User: The target is a steroid delta-isomerase from Alphaproteobacteria: MTSPDQMVRAVQSYVEAFDKGDPEMVVALFAADATVEDPVGTPPHVGHEAIRAFYTKSMQTGAKLHLDGPVRVAGDTAAFAFHVGFAKPGMQVDVIDLFRFGPDGKVVSMQAFFGPTNMKGF

The starting binder is a nanobody: EVQLVESGGGLVQAGESLRLSCAASGSISPTFFIGWYRQPPGKQREGVAAIFIFGAEIYAESVKGRFAISKANAKNTVYLQMNSLRPEDTAVYYCKVVQITDDYWGQGTQVTVSS

Predicted complex (target, then binder):
Amino acid sequence: MTSPDQMVRAVQSYVEAFDKGDPEMVVALFAADATVEDPVGTPPHVGHEAIRAFYTKSMQTGAKLHLDGPVRVAGDTAAFAFHVGFAKPGMQVDVIDLFRFGPDGKVVSMQAFFGPTNMKGF
Amino acid sequence: EVQLVESGGGLVQAGESLRLSCAASGSISPTFFIGWYRQPPGKQREGVAAIFIFGAEIYAESVKGRFAISKANAKNTVYLQMNSLRPEDTAVYYCKVVQITDDYWGQGTQVTVSS
Repeated sequence: MTSPDQMVRAVQSYVEAFDKGDPEMVVALFAADATVEDPVGTPPHVGHEAIRAFYTKSMQTGAKLHLDGPVRVAGDTAAFAFHVGFAKPGMQVDVIDLFRFGPDGKVVSMQAFFGPTNMKGF
Repeated sequence: EVQLVESGGGLVQAGESLRLSCAASGSISPTFFIGWYRQPPGKQREGVAAIFIFGAEIYAESVKGRFAISKANAKNTVYLQMNSLRPEDTAVYYCKVVQITDDYWGQGTQVTVSS
């Protein structure tokens, strides 16, 4: 069973992975068959190889995540607001993520919410 | 340094299709934003469609379902497929590539849609 503290720590590890530019720290959070839908409405990345490829590319932009408040947890889900800064100044994306956890404490699905109105400096 | 050249514009009738190409002279990787913009006569340049490095495709509401952006990495080329064209799509179309240090714009290609 995944506790609220474990869910918050997983989100903090996710943020730290971007600070370190380490896509393996992200992959380690996910179940082997997990899905990443980023943003929602696009085909998900399924499984560790696709997830690794996606986050490796994302980190090439110099992306850094900045939490915009506390991580909210309820049931098996963590929801958190954040903004993404990039190596290129003046560009920002405002995002909400949902992490859904499985019984082993791994993330089984992730959905990122943002669209054109959440993108600045593009 | 990257140079971008748009092609594929022209004069078409309403309801027809065009495919725009944006060829890059140098590598466009790593690039975290590639987009098409347009400037209608007498108006400000506006965003049309874009691809982010992480794979998201975004579209202006006025072109959703009619336009499709794609890229061919092996050819250093970005495409804009424009279907069901209308007179209000008349504009100079520009491609833009955003890399970490610099933005690059093409020179533009004219699209004219007659009724």

What is the site like?

Expert: It combines the target's helix residues F54, K57, S58, Q60, T61 and P116, strand residue V93, and loop residues D38, P39, T42, H45, F86, A87, K88, M91, F114, G115, M119, G121 and F122. Numbering is sequential along each chain, not by an antibody scheme. All structures and outcomes here are computed, not measured. Each design is compared with the incumbent, the best so far, which at first is the starting nanobody.

User: What does D103T do in CDR3?

Expert: Predicted binding is essentially unchanged. The substitution removes a negative charge, but the nanobody has no reliable pose with either residue, so there are no contacts to interpret. The starting sequence stays.

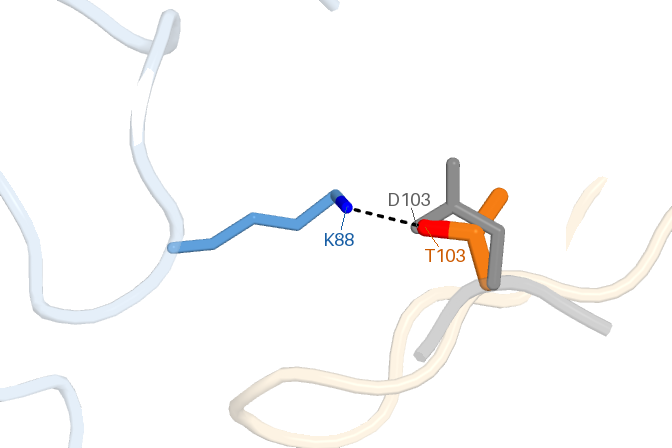
D103T near target K88, with the old side chain gray, the new one orange and target residues blue. In every panel, a dashed line is a polar contact in that particular model; the text goes by what most predictions agree on, which may be fewer bonds.

User: And F33L, in CDR1?

Expert: The calculation has no real preference. Trading the ring for a smaller hydrophobic side chain leaves the placement just as uncertain, and F33 is kept.

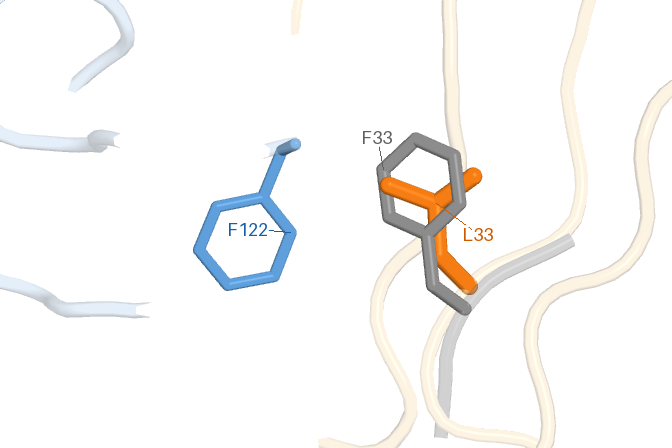
F33L, shown with target F122.

User: What about I58V in CDR2?

Expert: Predicted affinity stays about level. A pose does emerge, with binder V58 against target F114 and M119, but these hydrophobic contacts bring no clear advantage. The incumbent is unchanged.

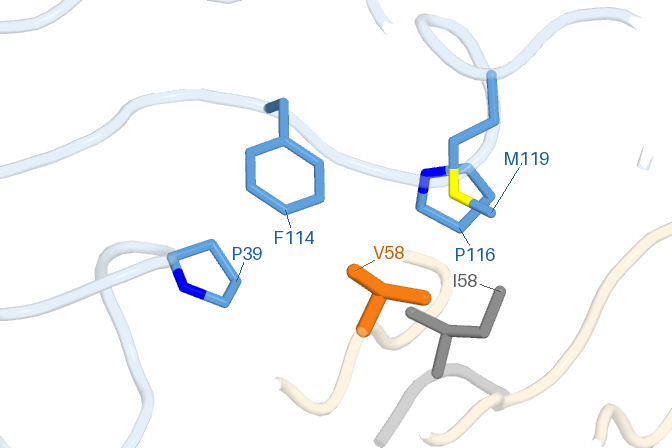
I58V beside target P39, F114, P116 and M119.

User: What about I58F at the same position?

Expert: This is expected to enhance affinity. Where the isoleucine design has no dependable placement, binder F58 lies against target P39, F114, G115, P116 and M119. A broad, flat ring probably covers this nonpolar patch better than a short, branched side chain can. I58F is carried forward.

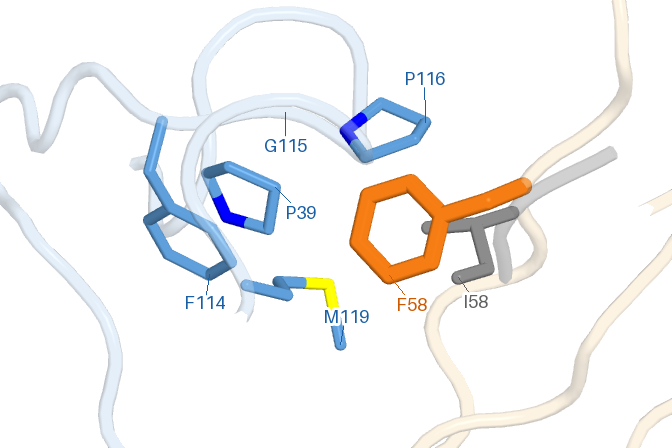
I58F among target P39, F114, G115, P116 and M119.

User: How does F54G in the binder's CDR2 fare?

Expert: It is predicted to bind better and becomes the incumbent. Binder F54 rests on the target helix at F54, K57 and S58, whereas glycine only grazes target H45 and F54. The lost contacts do not explain a gain. Possibly the ring crowds the helix, or the loop benefits from backbone angles that glycine allows.

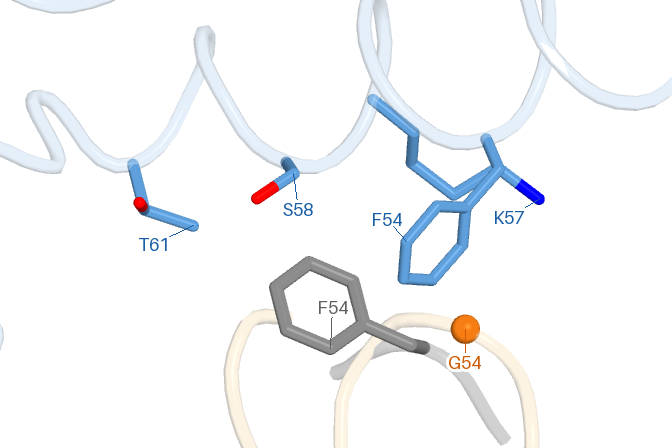
Binder F54G next to target F54, K57, S58 and T61.

User: What happens with I100L in CDR3?

Expert: It gives a predicted gain and is kept. Binder I100 contacts target T61, while leucine sits against target A87 and forms a backbone-to-backbone hydrogen bond with K88. Binder T101 also meets target A87, and binder D103 meets target K88. The two side chains are isomers, so moving the branch away from the backbone may be what lets CDR3 settle along this target loop.

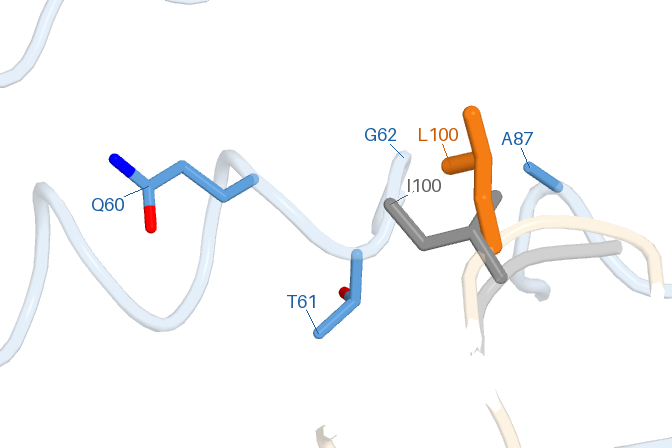
I100L with target Q60, T61, G62 and A87.

User: And G54K?

Expert: Predicted binding is sharply reduced. Lysine presses on target F54, which glycine only brushes. CDR3 changes too, with binder L100 gaining target T61 and binder T101 losing target A87. Since glycine is favored over both phenylalanine and lysine, a large side chain here may disturb how the whole nanobody sits. G54 stays.

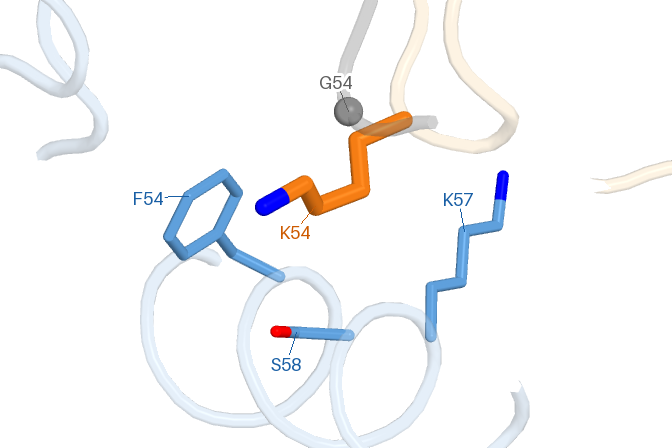
Binder G54K facing target F54, K57 and S58.

User: What does A56S do in CDR2?

Expert: It is expected to reduce affinity. Binder A56 nestles against target P39, and serine exchanges that contact for a hydrogen bond to the backbone of target D38. The bond may not repay the cost of stripping water from the hydroxyl and giving up a nonpolar contact. Alanine is retained.

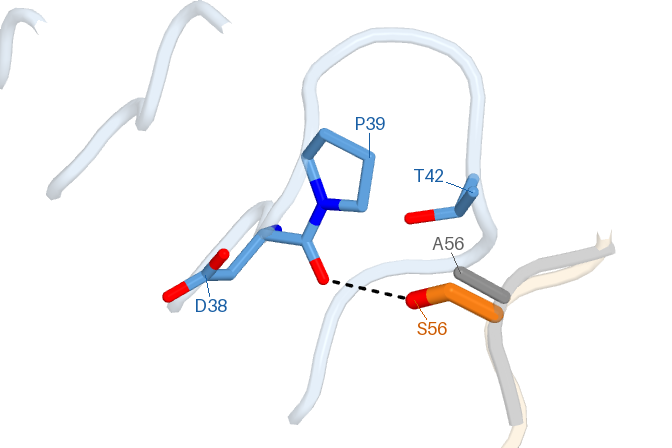
A56S near target D38, P39 and T42.

User: How about P30L in CDR1?

Expert: The calculation favors it, and it joins the incumbent. Proline and leucine both make only glancing contact with target Q60, but binder I53 now reaches target S58. The effect may be indirect, with the removal of proline's backbone constraint letting the neighboring CDR2 adjust.

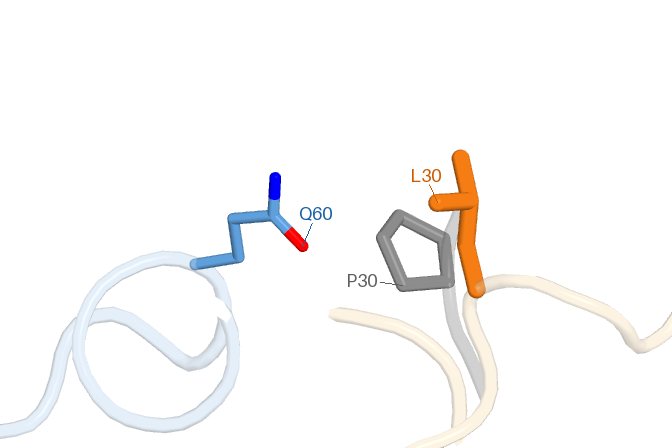
P30L beside target Q60.

User: What about F32Y+F52L+F58I+L100E?

Expert: The combination brings a large predicted loss and is dropped. Binder Y32 keeps target T61 and M91 but loses F86. Binder L52 keeps target F114 and M119 but loses F86 and F122, and binder I58 holds only target P116. Binder E100 hardly touches target A87 or K88, and the backbone hydrogen bond is gone despite the complementary charges of glutamate and lysine. Hydrophobic contact thins in several places, so no single substitution can be blamed.

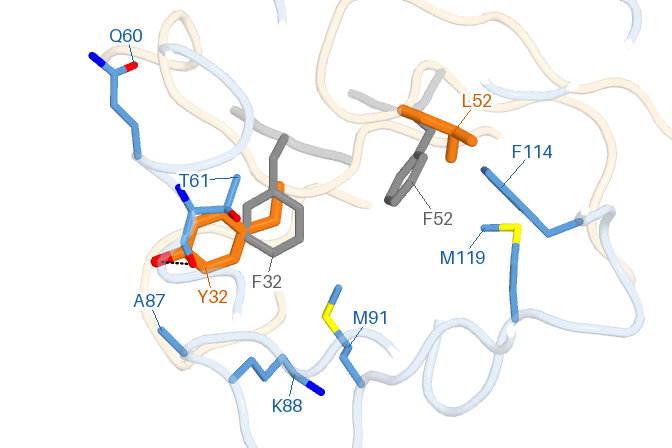
F32Y and F52L with target Q60, T61, A87, K88, M91, F114 and M119.

User: And A56L?

Expert: It is predicted to bind much worse, so A56 remains. Leucine extends beyond target P39 to T42 and F114, but binder F58 loses target P39 and binder I53 loses target S58. The extra bulk seems to displace its neighbors. Together with the serine result, this suggests the position suits something both small and nonpolar.

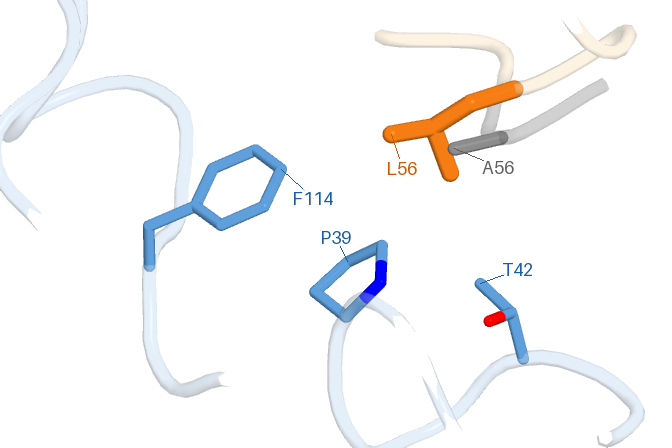
A56L against target P39, T42 and F114.

User: What does F58I do alone?

Expert: Predicted binding is reduced, and F58 stays. Isoleucine keeps target P116 and M119 but gives up P39 and F114, and binder A56 also loses target P39. A new contact between binder Y37 and target F122 does not compensate. This supports the idea that the ring bridges the patch. The predicted loss is smaller than when F58I comes with F32Y+F52L+L100E, so that group appears to add a cost of its own.

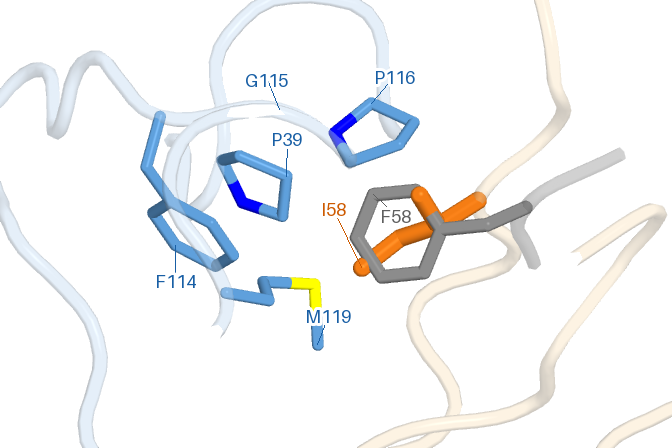
F58I with target P39, F114, G115, P116 and M119.

User: How does I53T+L100G+T101S+D103G compare?

Expert: It is disfavored by the calculation. Binder T53 keeps target T61 but loses K57 and S58. Binder G100 loses the close contact with target A87 and the backbone bond to K88, although binder S101 still touches A87. Binder G103 cannot form aspartate's salt bridge to target K88. Smaller side chains and a floppier CDR3 could both contribute, but their effects cannot be separated. The incumbent stands.

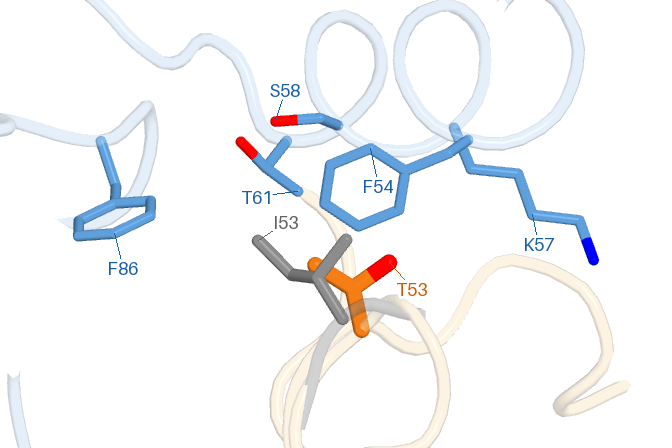
I53T near target F54, K57, S58, T61 and F86.

User: And F32Y+G55D+E57R+D103T?

Expert: Predicted binding is improved, and all four are carried forward. Binder Y32 retains target T61 and M91 while losing F86. Binder D55 lightly touches target T42, where glycine has no lasting contact, and binder position 57 makes no steady contact as either residue. Binder T103 replaces the salt bridge to target K88 with a hydrogen bond. These contacts do not clearly explain the gain, and no one substitution earns the credit. D103T alone is neutral in the starting sequence, but that design lacks a reliable pose.

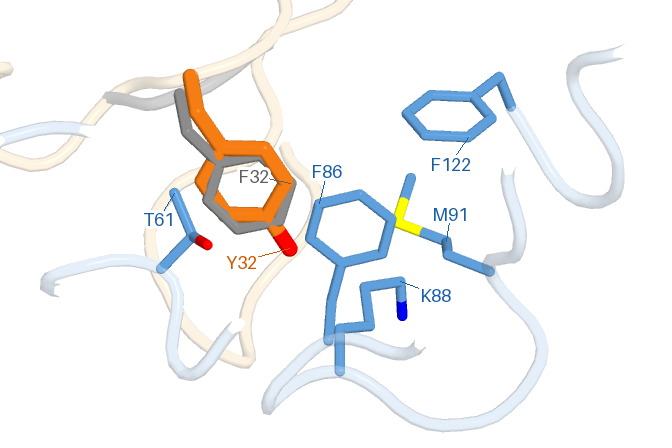
F32Y with target T61, F86, K88, M91 and F122.

User: What comes of Y32A+F52D+F58W+V98T?

Expert: It is expected to reduce affinity greatly and is set aside. In the incumbent, binder Y32 and V98 share target M91, binder F52 contacts target F86, F114, M119 and F122, and binder F58 covers the patch around target P116. The variant cannot be placed with confidence at all. Putting aspartate into a hydrophobic cluster is a plausible cause, but the other substitutions also change size or polarity at nonpolar contacts.

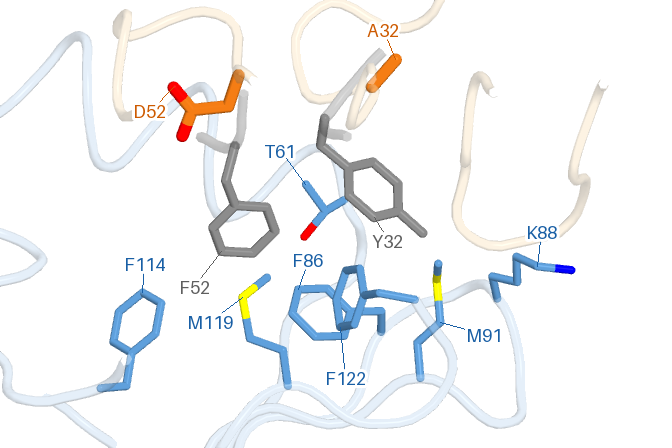
F52D and Y32A, laid onto the earlier design's pose, with target T61, F86, K88, M91, F114, M119 and F122.

User: What about Y32F+G54K+F58Y+T101Y?

Expert: The calculation strongly disfavors it, so the incumbent holds. Binder F32 adds target F86 and F122, and binder Y101 keeps target A87. Binder Y58, however, loses target P39 and F114. Binder K54 skims the target's H45, A53, F54 and K57, while binder I53 loses target F54, S58 and T61, and binder L100 picks up T61. G54K is a reasonable suspect given its large predicted loss alone, though this design does not isolate it.

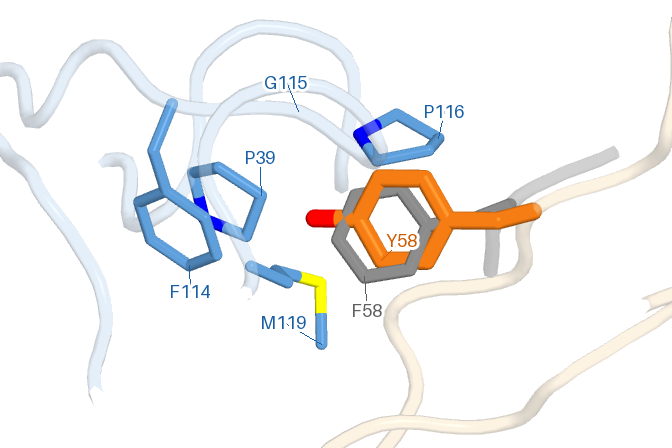
F58Y beside target P39, F114, G115, P116 and M119.

User: How does T31I in CDR1 do?

Expert: Predicted binding is about the same. Binder T31 just brushes target K57, and isoleucine has no persistent contact, although binder L30 now rests on target Q60. The position seems peripheral, with little for an added hydrophobic group to cover. T31 is kept.

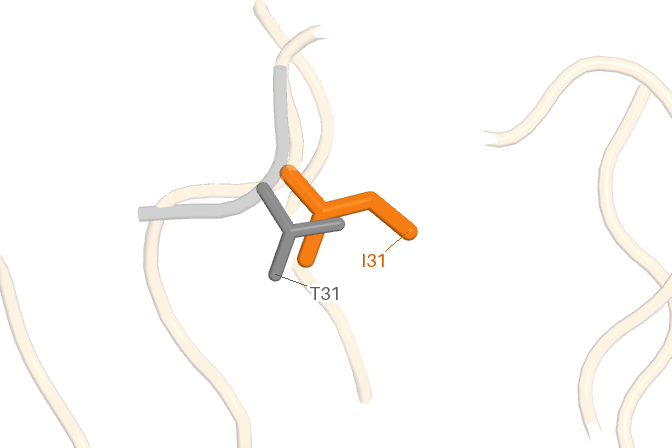
T31I, with no target residue close enough to be drawn.

User: And V98P in CDR3?

Expert: That gives a predicted loss, and valine stays. Proline preserves the contact with target M91 and adds K88, but binder T101 loses target A87. Proline restricts the backbone and lacks an amide hydrogen, which may bend CDR3 out of its preferred shape.

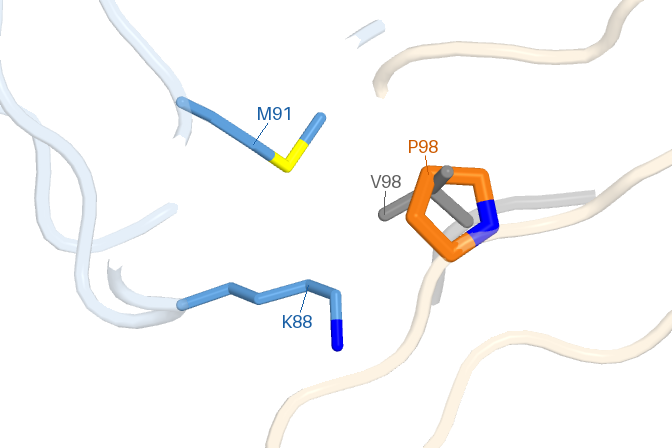
V98P next to target K88 and M91.

User: What does I53F do in CDR2?

Expert: It is predicted to bind worse and is not kept. Phenylalanine maintains isoleucine's contacts with target F54, S58 and T61 and adds K57, so the contacts alone do not account for the result. The ring may fit this helix face less comfortably than a compact aliphatic side chain.

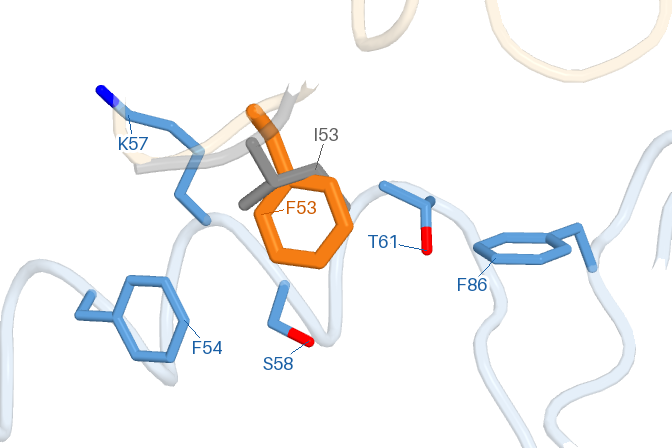
I53F against target F54, K57, S58, T61 and F86.

User: Which design is best overall?

Expert: The one carrying P30L+F32Y+F54G+G55D+E57R+I58F+I100L+D103T, which has a confidently modelled interface and is predicted to bind far better than the start: EVQLVESGGGLVQAGESLRLSCAASGSISLTYFIGWYRQPPGKQREGVAAIFIGDARFYAESVKGRFAISKANAKNTVYLQMNSLRPEDTAVYYCKVVQLTDTYWGQGTQVTVSS

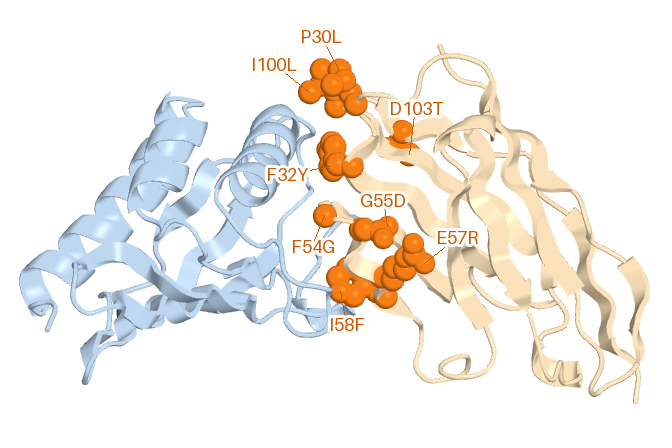
The final complex, with the target pale blue, the binder pale orange and the side chains that differ from the start as orange spheres.

User: What does this target want from a binder?

Expert: The predictions favor a largely hydrophobic interface with carefully matched side-chain sizes. The clearest preference is for phenylalanine at binder position 58, spanning target P39, F114, G115, P116 and M119. Binder F52 sits among target F86, F114, M119 and F122, and binder Y32 and V98 cover target M91, although the evidence for rings at 32 and 52 comes only from combined substitutions. Binder F33 lies on target M119 and F122, and framework Y37 hydrogen-bonds to the backbone of target F122.

Elsewhere in the binder, the calculation prefers isoleucine at 53 against the target helix, glycine at 54, alanine at 56 against target P39, and leucine over proline at 30. In CDR3 it favors L100 beside target A87, in a design where binder T101 shares that contact and binder T103 hydrogen-bonds to target K88. A salt bridge to that lysine does not appear essential.

The predictions argue against bulk at binder positions 54 and 56, serine at 56, phenylalanine at 53, a smaller aliphatic residue at 58 and proline at 98. An added contact is no guarantee of a predicted gain, especially when neighboring residues lose theirs.